# Changes to an antibody Fv against a phage tail assembly protein

The target is a phage tail assembly protein: MSHQIQIYRSIPLQFPIKDGEGKDITELKIRRAKVADIKQMSNFKGTDADKEIYMLSLLTGLVPEDFDAMDIADYAKVQAALADMQKGK

The starting Fv, numbered sequentially along each chain: VH: EVKLEESGGGLVQPGRSMKLSCVASGFDQSVYYANWVRQSPEKGLEWIAQIKTLLWLFETYYSDSVKGRFTISRDDSKSSVYLQMKNLRSEDMGIYYCTWLLGYETNWGQGTSVTVSS VL: DVVMTQTPLSLPVSLGDQASISCRSSQSLVDSFGYNELHWYLQKPGQSPKLLIHRASNRASGVPDRFSGSGSGTDFTLKISRVEAEDLGVYFCSQNLQRPYTFGGGTKLELK

Computed backbone of the complex, before any changes:
Amino acid sequence: MSHQIQIYRSIPLQFPIKDGEGKDITELKIRRAKVADIKQMSNFKGTDADKEIYMLSLLTGLVPEDFDAMDIADYAKVQAALADMQKGK
Amino acid sequence: EVKLEESGGGLVQPGRSMKLSCVASGFDQSVYYANWVRQSPEKGLEWIAQIKTLLWLFETYYSDSVKGRFTISRDDSKSSVYLQMKNLRSEDMGIYYCTWLLGYETNWGQGTSVTVSS
Amino acid sequence: DVVMTQTPLSLPVSLGDQASISCRSSQSLVDSFGYNELHWYLQKPGQSPKLLIHRASNRASGVPDRFSGSGSGTDFTLKISRVEAEDLGVYFCSQNLQRPYTFGGGTKLELK
Repeated sequence: MSHQIQIYRSIPLQFPIKDGEGKDITELKIRRAKVADIKQMSNFKGTDADKEIYMLSLLTGLVPEDFDAMDIADYAKVQAALADMQKGK
Repeated sequence: EVKLEESGGGLVQPGRSMKLSCVASGFDQSVYYANWVRQSPEKGLEWIAQIKTLLWLFETYYSDSVKGRFTISRDDSKSSVYLQMKNLRSEDMGIYYCTWLLGYETNWGQGTSVTVSS
Repeated sequence: DVVMTQTPLSLPVSLGDQASISCRSSQSLVDSFGYNELHWYLQKPGQSPKLLIHRASNRASGVPDRFSGSGSGTDFTLKISRVEAEDLGVYFCSQNLQRPYTFGGGTKLELK
């Protein structure tokens, strides 16, 4: 059991997605990014979108395929929330 | 709704400078990557420069054809991306598009024309 | 740099024809997730390019199902099952797997 309390932001999805078991994902819980997460994203081979999706998978515990199924409007909200958290909010 | 408006193009003499601007509205551009892509009859579509987001510390990239002469920058408080072009050459002539990328979606402006002529 | 080669350069058609456009890359376009980072654009006269297909085979929002993309690695094809007047213009393939991002030379789809 971790000794640290993880701060999560919950982001509701306007257009729910299915996980690998067919269950609805209606919200994301995203933890705050650390420098190590930025380094892992930067070192990932792929397009910029692939690198971001890889990091988001680390921060949410979802798999990259879940993000491929996401509506772009919801993805923009996820990115905006990450940007807010990066600013200390 | 979504609007992208390039400006700053026109006629310029070789060796001179020009600054292009692109203003975005109708979406939160601060989470989008910004690029400049130019189009000419001789070379077709050519990616020129990119500036990433705060997540990437606004990292920039340039094609070899413009490296050292062009500078991309952004001001998220003005929803804008810029291309400062120095020492313009005839091969820089064309239509310059700003593009905004989030995920796999790309929005293109209508373009601004740059003519390099003595 | 990744060189993108399109054929044909010009494709004259009659409305209702099937059209097929080829794009080949000088290097594999497969990324670390196994996706082909090959994209197709249409530029209609007087307009900027618009995305039709991303990642070789996925239609962008609002793109009719008469457009289909296929291929993998270095060899890709765009097909239009029944050409309509609104489909006329120049088609470009592009890659964004590595910088510099590069485009094919274009294929002009035009009436006979």

All structures and binding effects described here are computed predictions, not measurements.

## Heavy G103D and light N96Y

In the starting design, the first reference, heavy Gly103 grazes target Ala49 and Tyr75, and light Asn96 grazes target Thr47. Bearing heavy G103D and light N96Y, the binder is predicted to bind with about unchanged strength.

The pose shifts, and heavy Asp103 rests against target Ala49, close to the acidic Asp50 and Asp68. Light Tyr96 still only brushes the target. Charge repulsion may cancel the added packing. Neither change is kept.

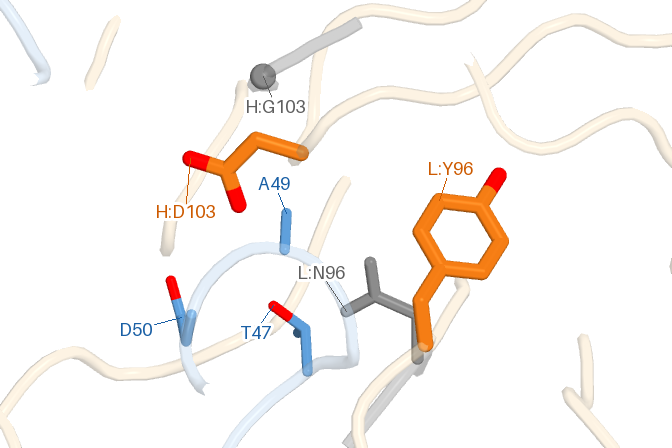
Heavy G103D and light N96Y near target Thr47, Ala49 and Asp50, with old side chains gray, new ones orange and target residues blue. Each close-up shows one of several predicted models, with close polar atoms joined by dashes; only those that persist from model to model count as bonds in the text.

## Light F33L and R55Y

Light Phe33 lies against target Phe44, Asp50 and Pro64, while light Arg55 forms salt bridges with target Asp50 and Asp68. It seems from the prediction that this variant binds far less strongly than the reference.

No reliable pose emerges. Losing the aromatic ring, the positive charge or both could be responsible, and the reference stands.

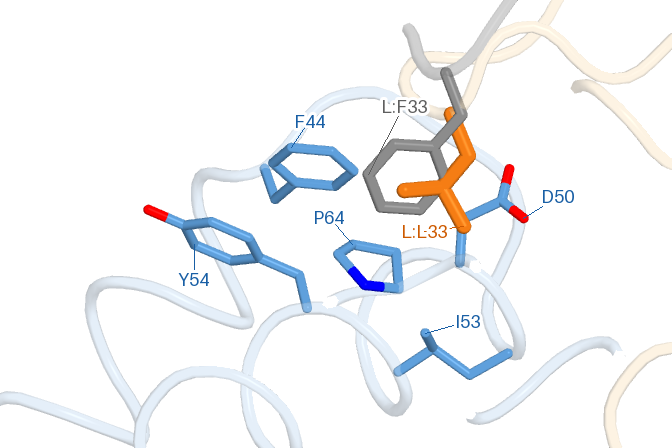
Light F33L, laid onto the earlier pose, with target Phe44, Asp50, Ile53, Tyr54 and Pro64.

## Heavy L55M and E105W, light R55K

Heavy Leu55 touches target Met41, Glu52, Met55 and Leu82, heavy Glu105 touches target Ile72, and light Arg55 pairs with the two target aspartates. For this variant, predicted binding probably persists unchanged.

In a shifted pose, heavy Met55 meets target Glu52, Leu56, Gln79 and Leu82, and its backbone hydrogen-bonds to Gln86. Heavy Trp105 and light Lys55 make no lasting contact. The light Arg55 bridges may therefore be dispensable, or the new contacts may compensate. Nothing carries forward.

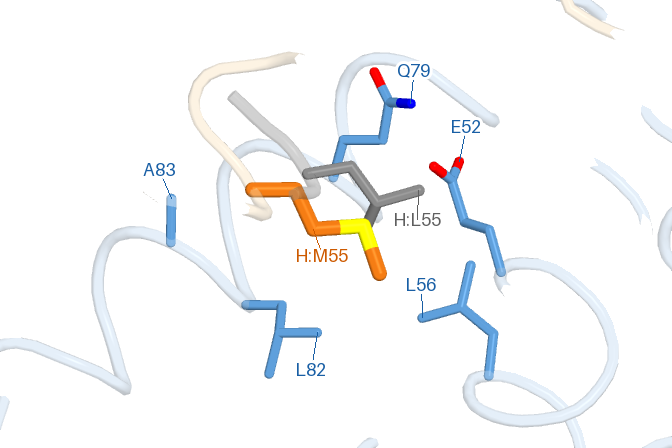
Heavy L55M among target Glu52, Leu56, Gln79, Leu82 and Ala83.

## Heavy V31I and light S32H

Heavy Val31 sits on target Gln79 and Ala80. Light Ser32 touches target Phe44 and hydrogen-bonds to the Lys45 backbone. Together, the changes are predicted to be neutral for binding.

Heavy Ile31 covers target Ala76 and Gln79, and light His32 contacts target Phe44 and Lys45 without the hydrogen bond. This looks like an even trade, and the reference stays.

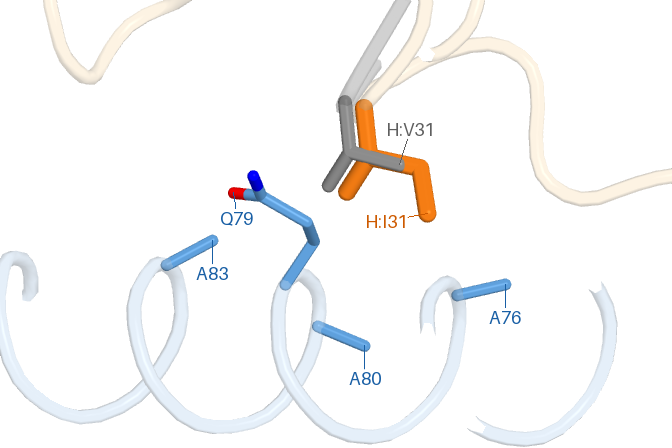
Heavy V31I beside target Ala76, Gln79, Ala80 and Ala83.

## Heavy L102G and light E37N

Heavy Leu102, in CDR-H3, nestles against target Ile72, Tyr75, Ala76 and Gln79. Light Glu37 touches target Thr47, near the like-charged Asp50. With both substitutions, the binder is expected to bind much less strongly.

The variant cannot be placed with confidence. Glycine removes a hydrophobic side chain and may loosen the loop, plausibly outweighing any relief of repulsion, though neither change is tested alone. Both are dropped.

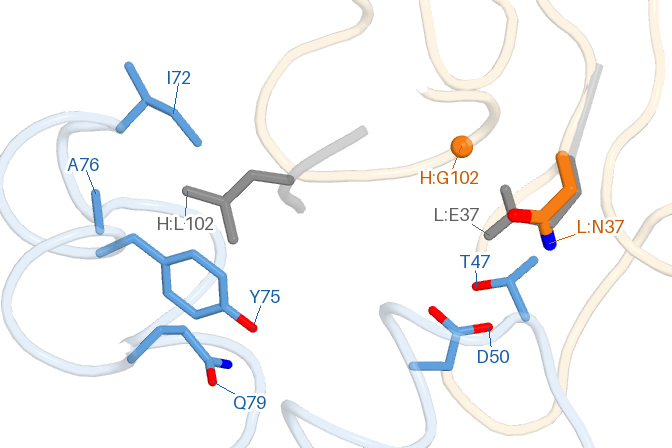
Heavy L102G and light E37N, laid onto the earlier pose, with target Thr47, Asp50, Ile72, Tyr75, Ala76 and Gln79.

## Light S32Y and R99K

Light Ser32 bonds to the backbone of target Lys45, and light Arg99 forms a salt bridge with target Asp48. As modelled, the variant seems to bind about as strongly as the reference.

Light Tyr32 keeps only the contact with target Phe44. Light Lys99 preserves the salt bridge, suggesting that either positive side chain serves. The pair is not kept.

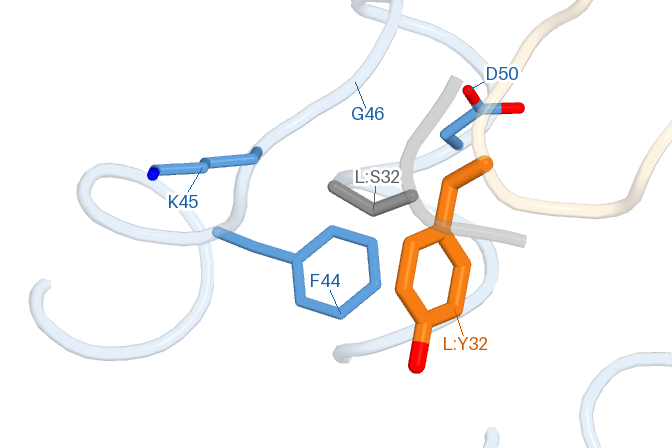
Light S32Y beside target Phe44, Lys45, Gly46 and Asp50.

## Heavy L57F and light S32D

Heavy Leu57 has no stable contact, while light Ser32 faces the target loop at Phe44 and Lys45. For this variant, binding is predicted to improve, and it becomes the reference.

Light Asp32 lies against both loop residues and makes two hydrogen bonds to the target Lys45 backbone, one through its own backbone. Heavy Phe57 only skims target Gln86. A firmer hold on the loop may explain the gain, but the pose also shifts and neither change is isolated.

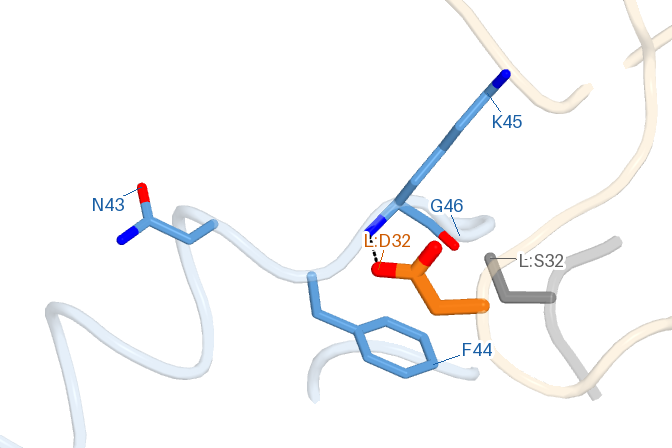
Light S32D beside target Asn43, Phe44, Lys45 and Gly46.

## Light N96D and Y101Q

In CDR-L3, light Asn96 brushes target Thr47, and light Tyr101 now hydrogen-bonds to target Asp48. The two changes are computed to be unfavorable for binding.

Light Asp96 settles against target Thr47, but light Gln101 loses the hydrogen bond. That loss, or an extra negative charge near an acidic surface, may be the cost. Both are discarded.

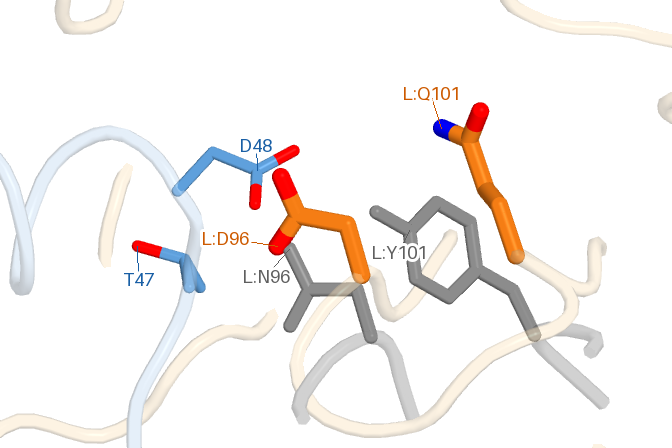
Light N96D and Y101Q with target Thr47 and Asp48.

## Heavy L54F

Heavy Leu54, in CDR-H2, has no persistent target contact in the current reference. Bearing L54F, the binder is predicted to bind more strongly, and the change joins the reference.

Heavy Phe54 lies across target Gln79, Ala80 and Ala83. The small alanines probably leave a flat patch of helix that suits a broad ring, enough to outweigh a few contacts lost elsewhere.

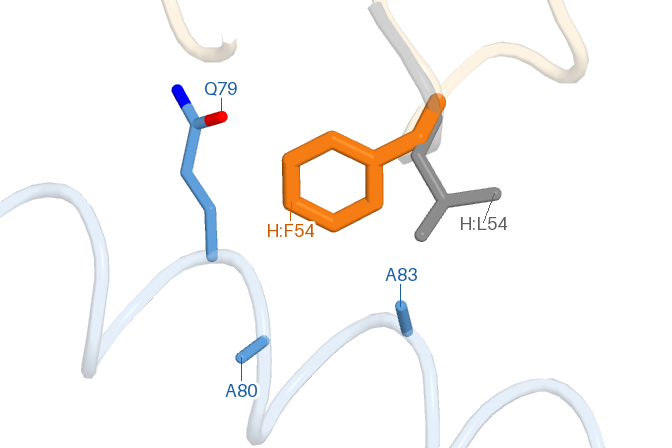
Heavy L54F with target Gln79, Ala80 and Ala83.

## Heavy Y33T and F57N

Heavy Tyr33 leans on target Asp48 and hydrogen-bonds to Glu52, while heavy Phe57 skims target Gln86. The variant appears, by computation, to bind far less strongly than the reference.

Neither new residue holds a contact, and heavy Leu55 leaves target Glu52. Threonine is probably too short to replace tyrosine, though the second change may contribute. Neither is kept.

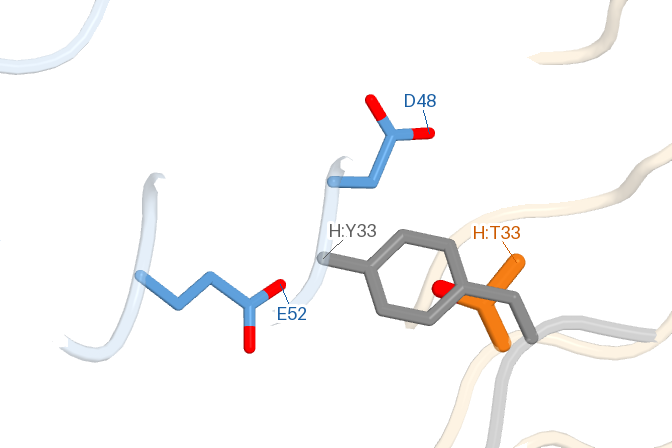
Heavy Y33T with target Asp48 and Glu52.

## Heavy Y33S

This step changes only heavy Tyr33, the partner of target Asp48 and Glu52. For the Y33S variant, predicted binding deteriorates sharply.

No dependable pose is found. Serine keeps a hydroxyl but lacks the ring that presumably supplies both packing and reach, which also fits the threonine result. The tyrosine stays.

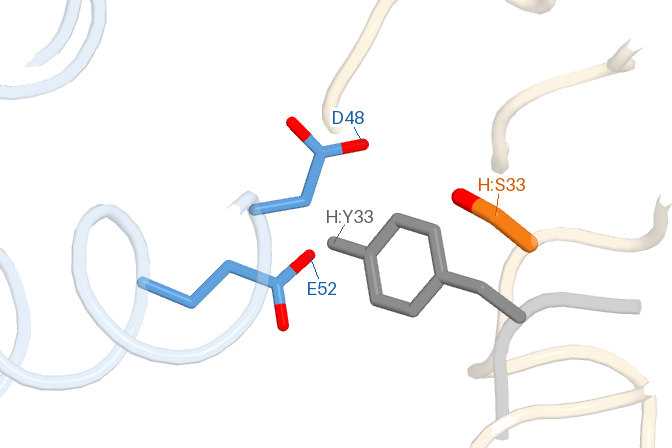
Heavy Y33S with target Asp48 and Glu52.

## Heavy F54Y and light F33I

Heavy Phe54 covers target Gln79, Ala80 and Ala83, and light Phe33 now touches target Phe44, Asp50, Tyr54 and Pro64. The pair is predicted to be strongly unfavorable for binding.

Heavy Tyr54 trades its patch for target Lys87, perhaps because the hydroxyl fits poorly there. Light Ile33 loses target Tyr54 and Pro64. Either loss could matter, and the reference is retained.

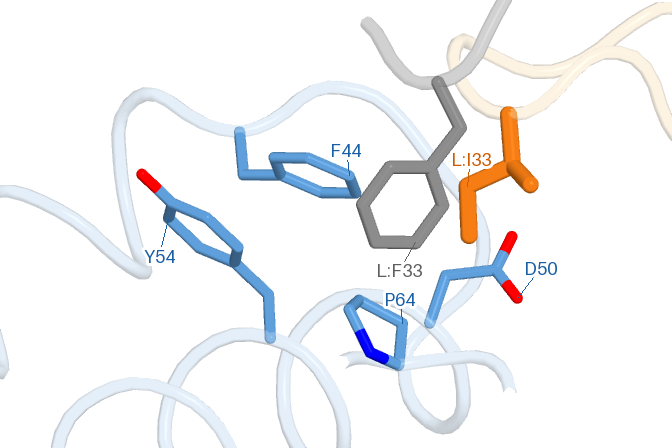
Light F33I among target Phe44, Asp50, Tyr54 and Pro64.

## Heavy F57Y, light F33T and Y35S

Light Phe33 fills the same site, heavy Phe57 grazes target Gln86, and light Tyr35 grazes target Asp50 and Glu65. Carrying all three substitutions, the binder is expected to bind far less strongly.

Light Thr33 reaches only target Phe44, the other two make no stable contact, and heavy Phe54 slips off its patch. Every variant replacing light Phe33 has fared much worse, which implicates that ring without isolating it. The changes are dropped.

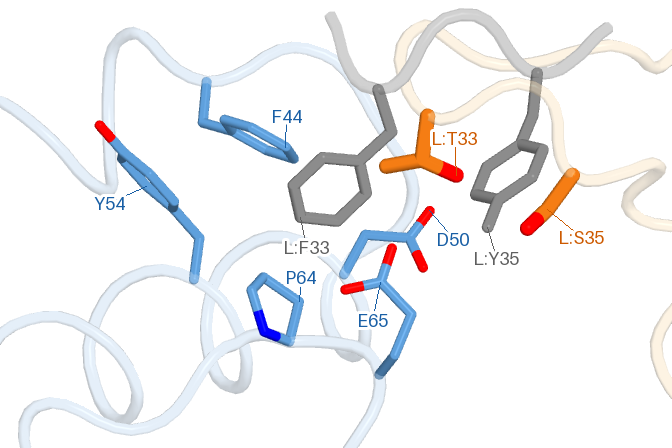
Light F33T and Y35S with target Phe44, Asp50, Tyr54, Pro64 and Glu65.

## Heavy F54I and light R99N

Heavy Phe54 spans target Gln79, Ala80 and Ala83, and light Arg99 pairs with target Asp48. In the prediction, this variant seems to bind less strongly than the reference.

Heavy Ile54 retains only target Ala83, and light Asn99 has no steady partner. Reduced packing and the missing salt bridge are both plausible causes. Neither change is kept.

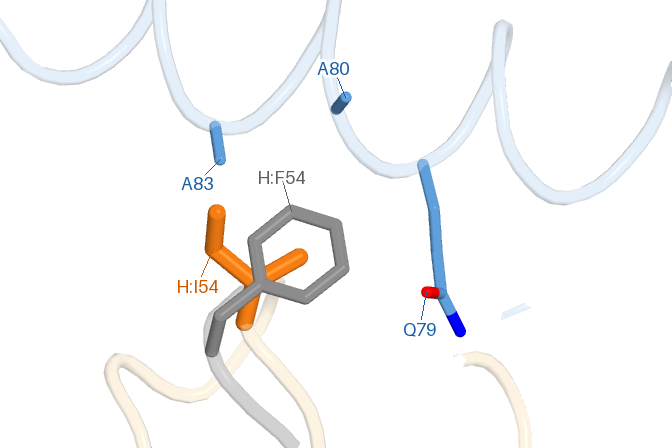
Heavy F54I beside target Gln79, Ala80 and Ala83.

## Heavy F54M and light R99Y

The changes again replace heavy Phe54 on the target helix and light Arg99 at target Asp48. For this variant, computed binding deteriorates greatly.

Heavy Met54 touches only target Ala83, and light Tyr99 offers target Asp48 a hydrogen bond in place of the salt bridge. Ring and charge are probably missed again, but the contacts do not clearly explain the larger drop. The reference stands.

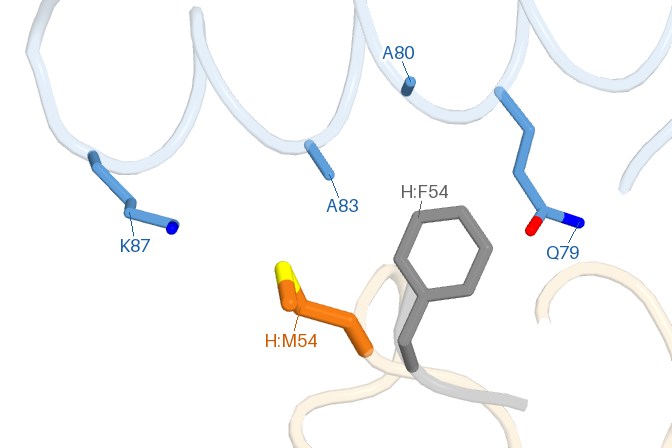
Heavy F54M beside target Gln79, Ala80, Ala83 and Lys87.

## Heavy G103R, light D31S and R99K

Heavy Gly103 grazes target Thr47 and Ala49, light Asp31 sits near the like-charged target Asp50, and light Arg99 bridges to target Asp48. Together, the changes are predicted to be favorable for binding, and all three are kept.

Heavy Arg103 forms salt bridges with target Asp50 and Asp68 and lies against Ile53. Light Ser31 removes a negative charge from the same area, and light Lys99 maintains its bridge. Better charge matching is the likely reason, though no single change can be credited.

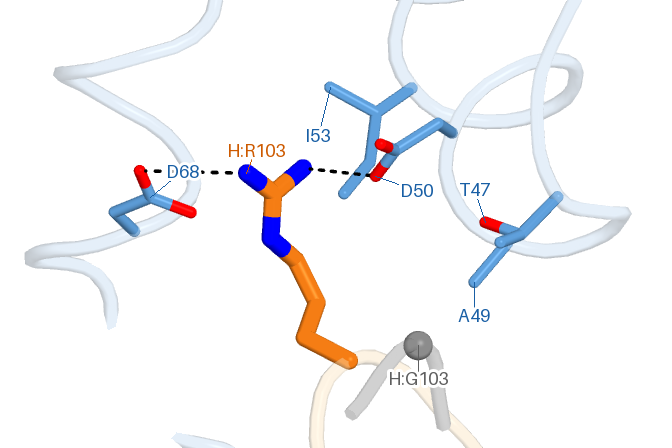
Heavy G103R among target Thr47, Ala49, Asp50, Ile53 and Asp68.

## The final design and what the target wants

The best design carries heavy L54F, L57F and G103R with light D31S, S32D and R99K. It has a confidently modelled interface and is predicted to bind far more strongly than the start.

Its sequence: VH: EVKLEESGGGLVQPGRSMKLSCVASGFDQSVYYANWVRQSPEKGLEWIAQIKTFLWFFETYYSDSVKGRFTISRDDSKSSVYLQMKNLRSEDMGIYYCTWLLRYETNWGQGTSVTVSS VL: DVVMTQTPLSLPVSLGDQASISCRSSQSLVSDFGYNELHWYLQKPGQSPKLLIHRASNRASGVPDRFSGSGSGTDFTLKISRVEAEDLGVYFCSQNLQKPYTFGGGTKLELK

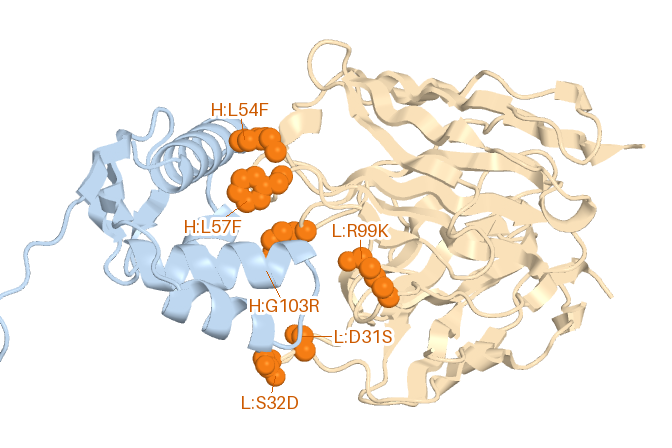
The final complex, with the target pale blue, the binder pale orange and side chains that differ from the start as orange spheres.

The predictions favor positive charges and hydrogen-bond donors facing the target's acidic residues. Heavy Arg103 and light Arg55 meet target Asp50, with the former also reaching target Asp68. Heavy Gln50 and Lys52, light Tyr101, and a lysine or arginine at light 99 surround target Asp48, while heavy Tyr33 and Trp56 bond to target Glu52. An acidic residue can still suit light 32, where aspartate holds the backbone of target Lys45.

They also favor aromatic rings at three sites. Single changes support heavy Tyr33 and heavy Phe54, the latter over target Ala80 and Ala83. Combined changes point to light Phe33, between target Phe44, Tyr54 and Pro64. Heavy Leu55 and Leu102 add hydrophobic packing on the target helices.

The predictions argue against shrinking those rings and, less directly, against tyrosine at heavy 54, glycine at heavy 102, or removing the partners of target Asp48 at light 99 and 101.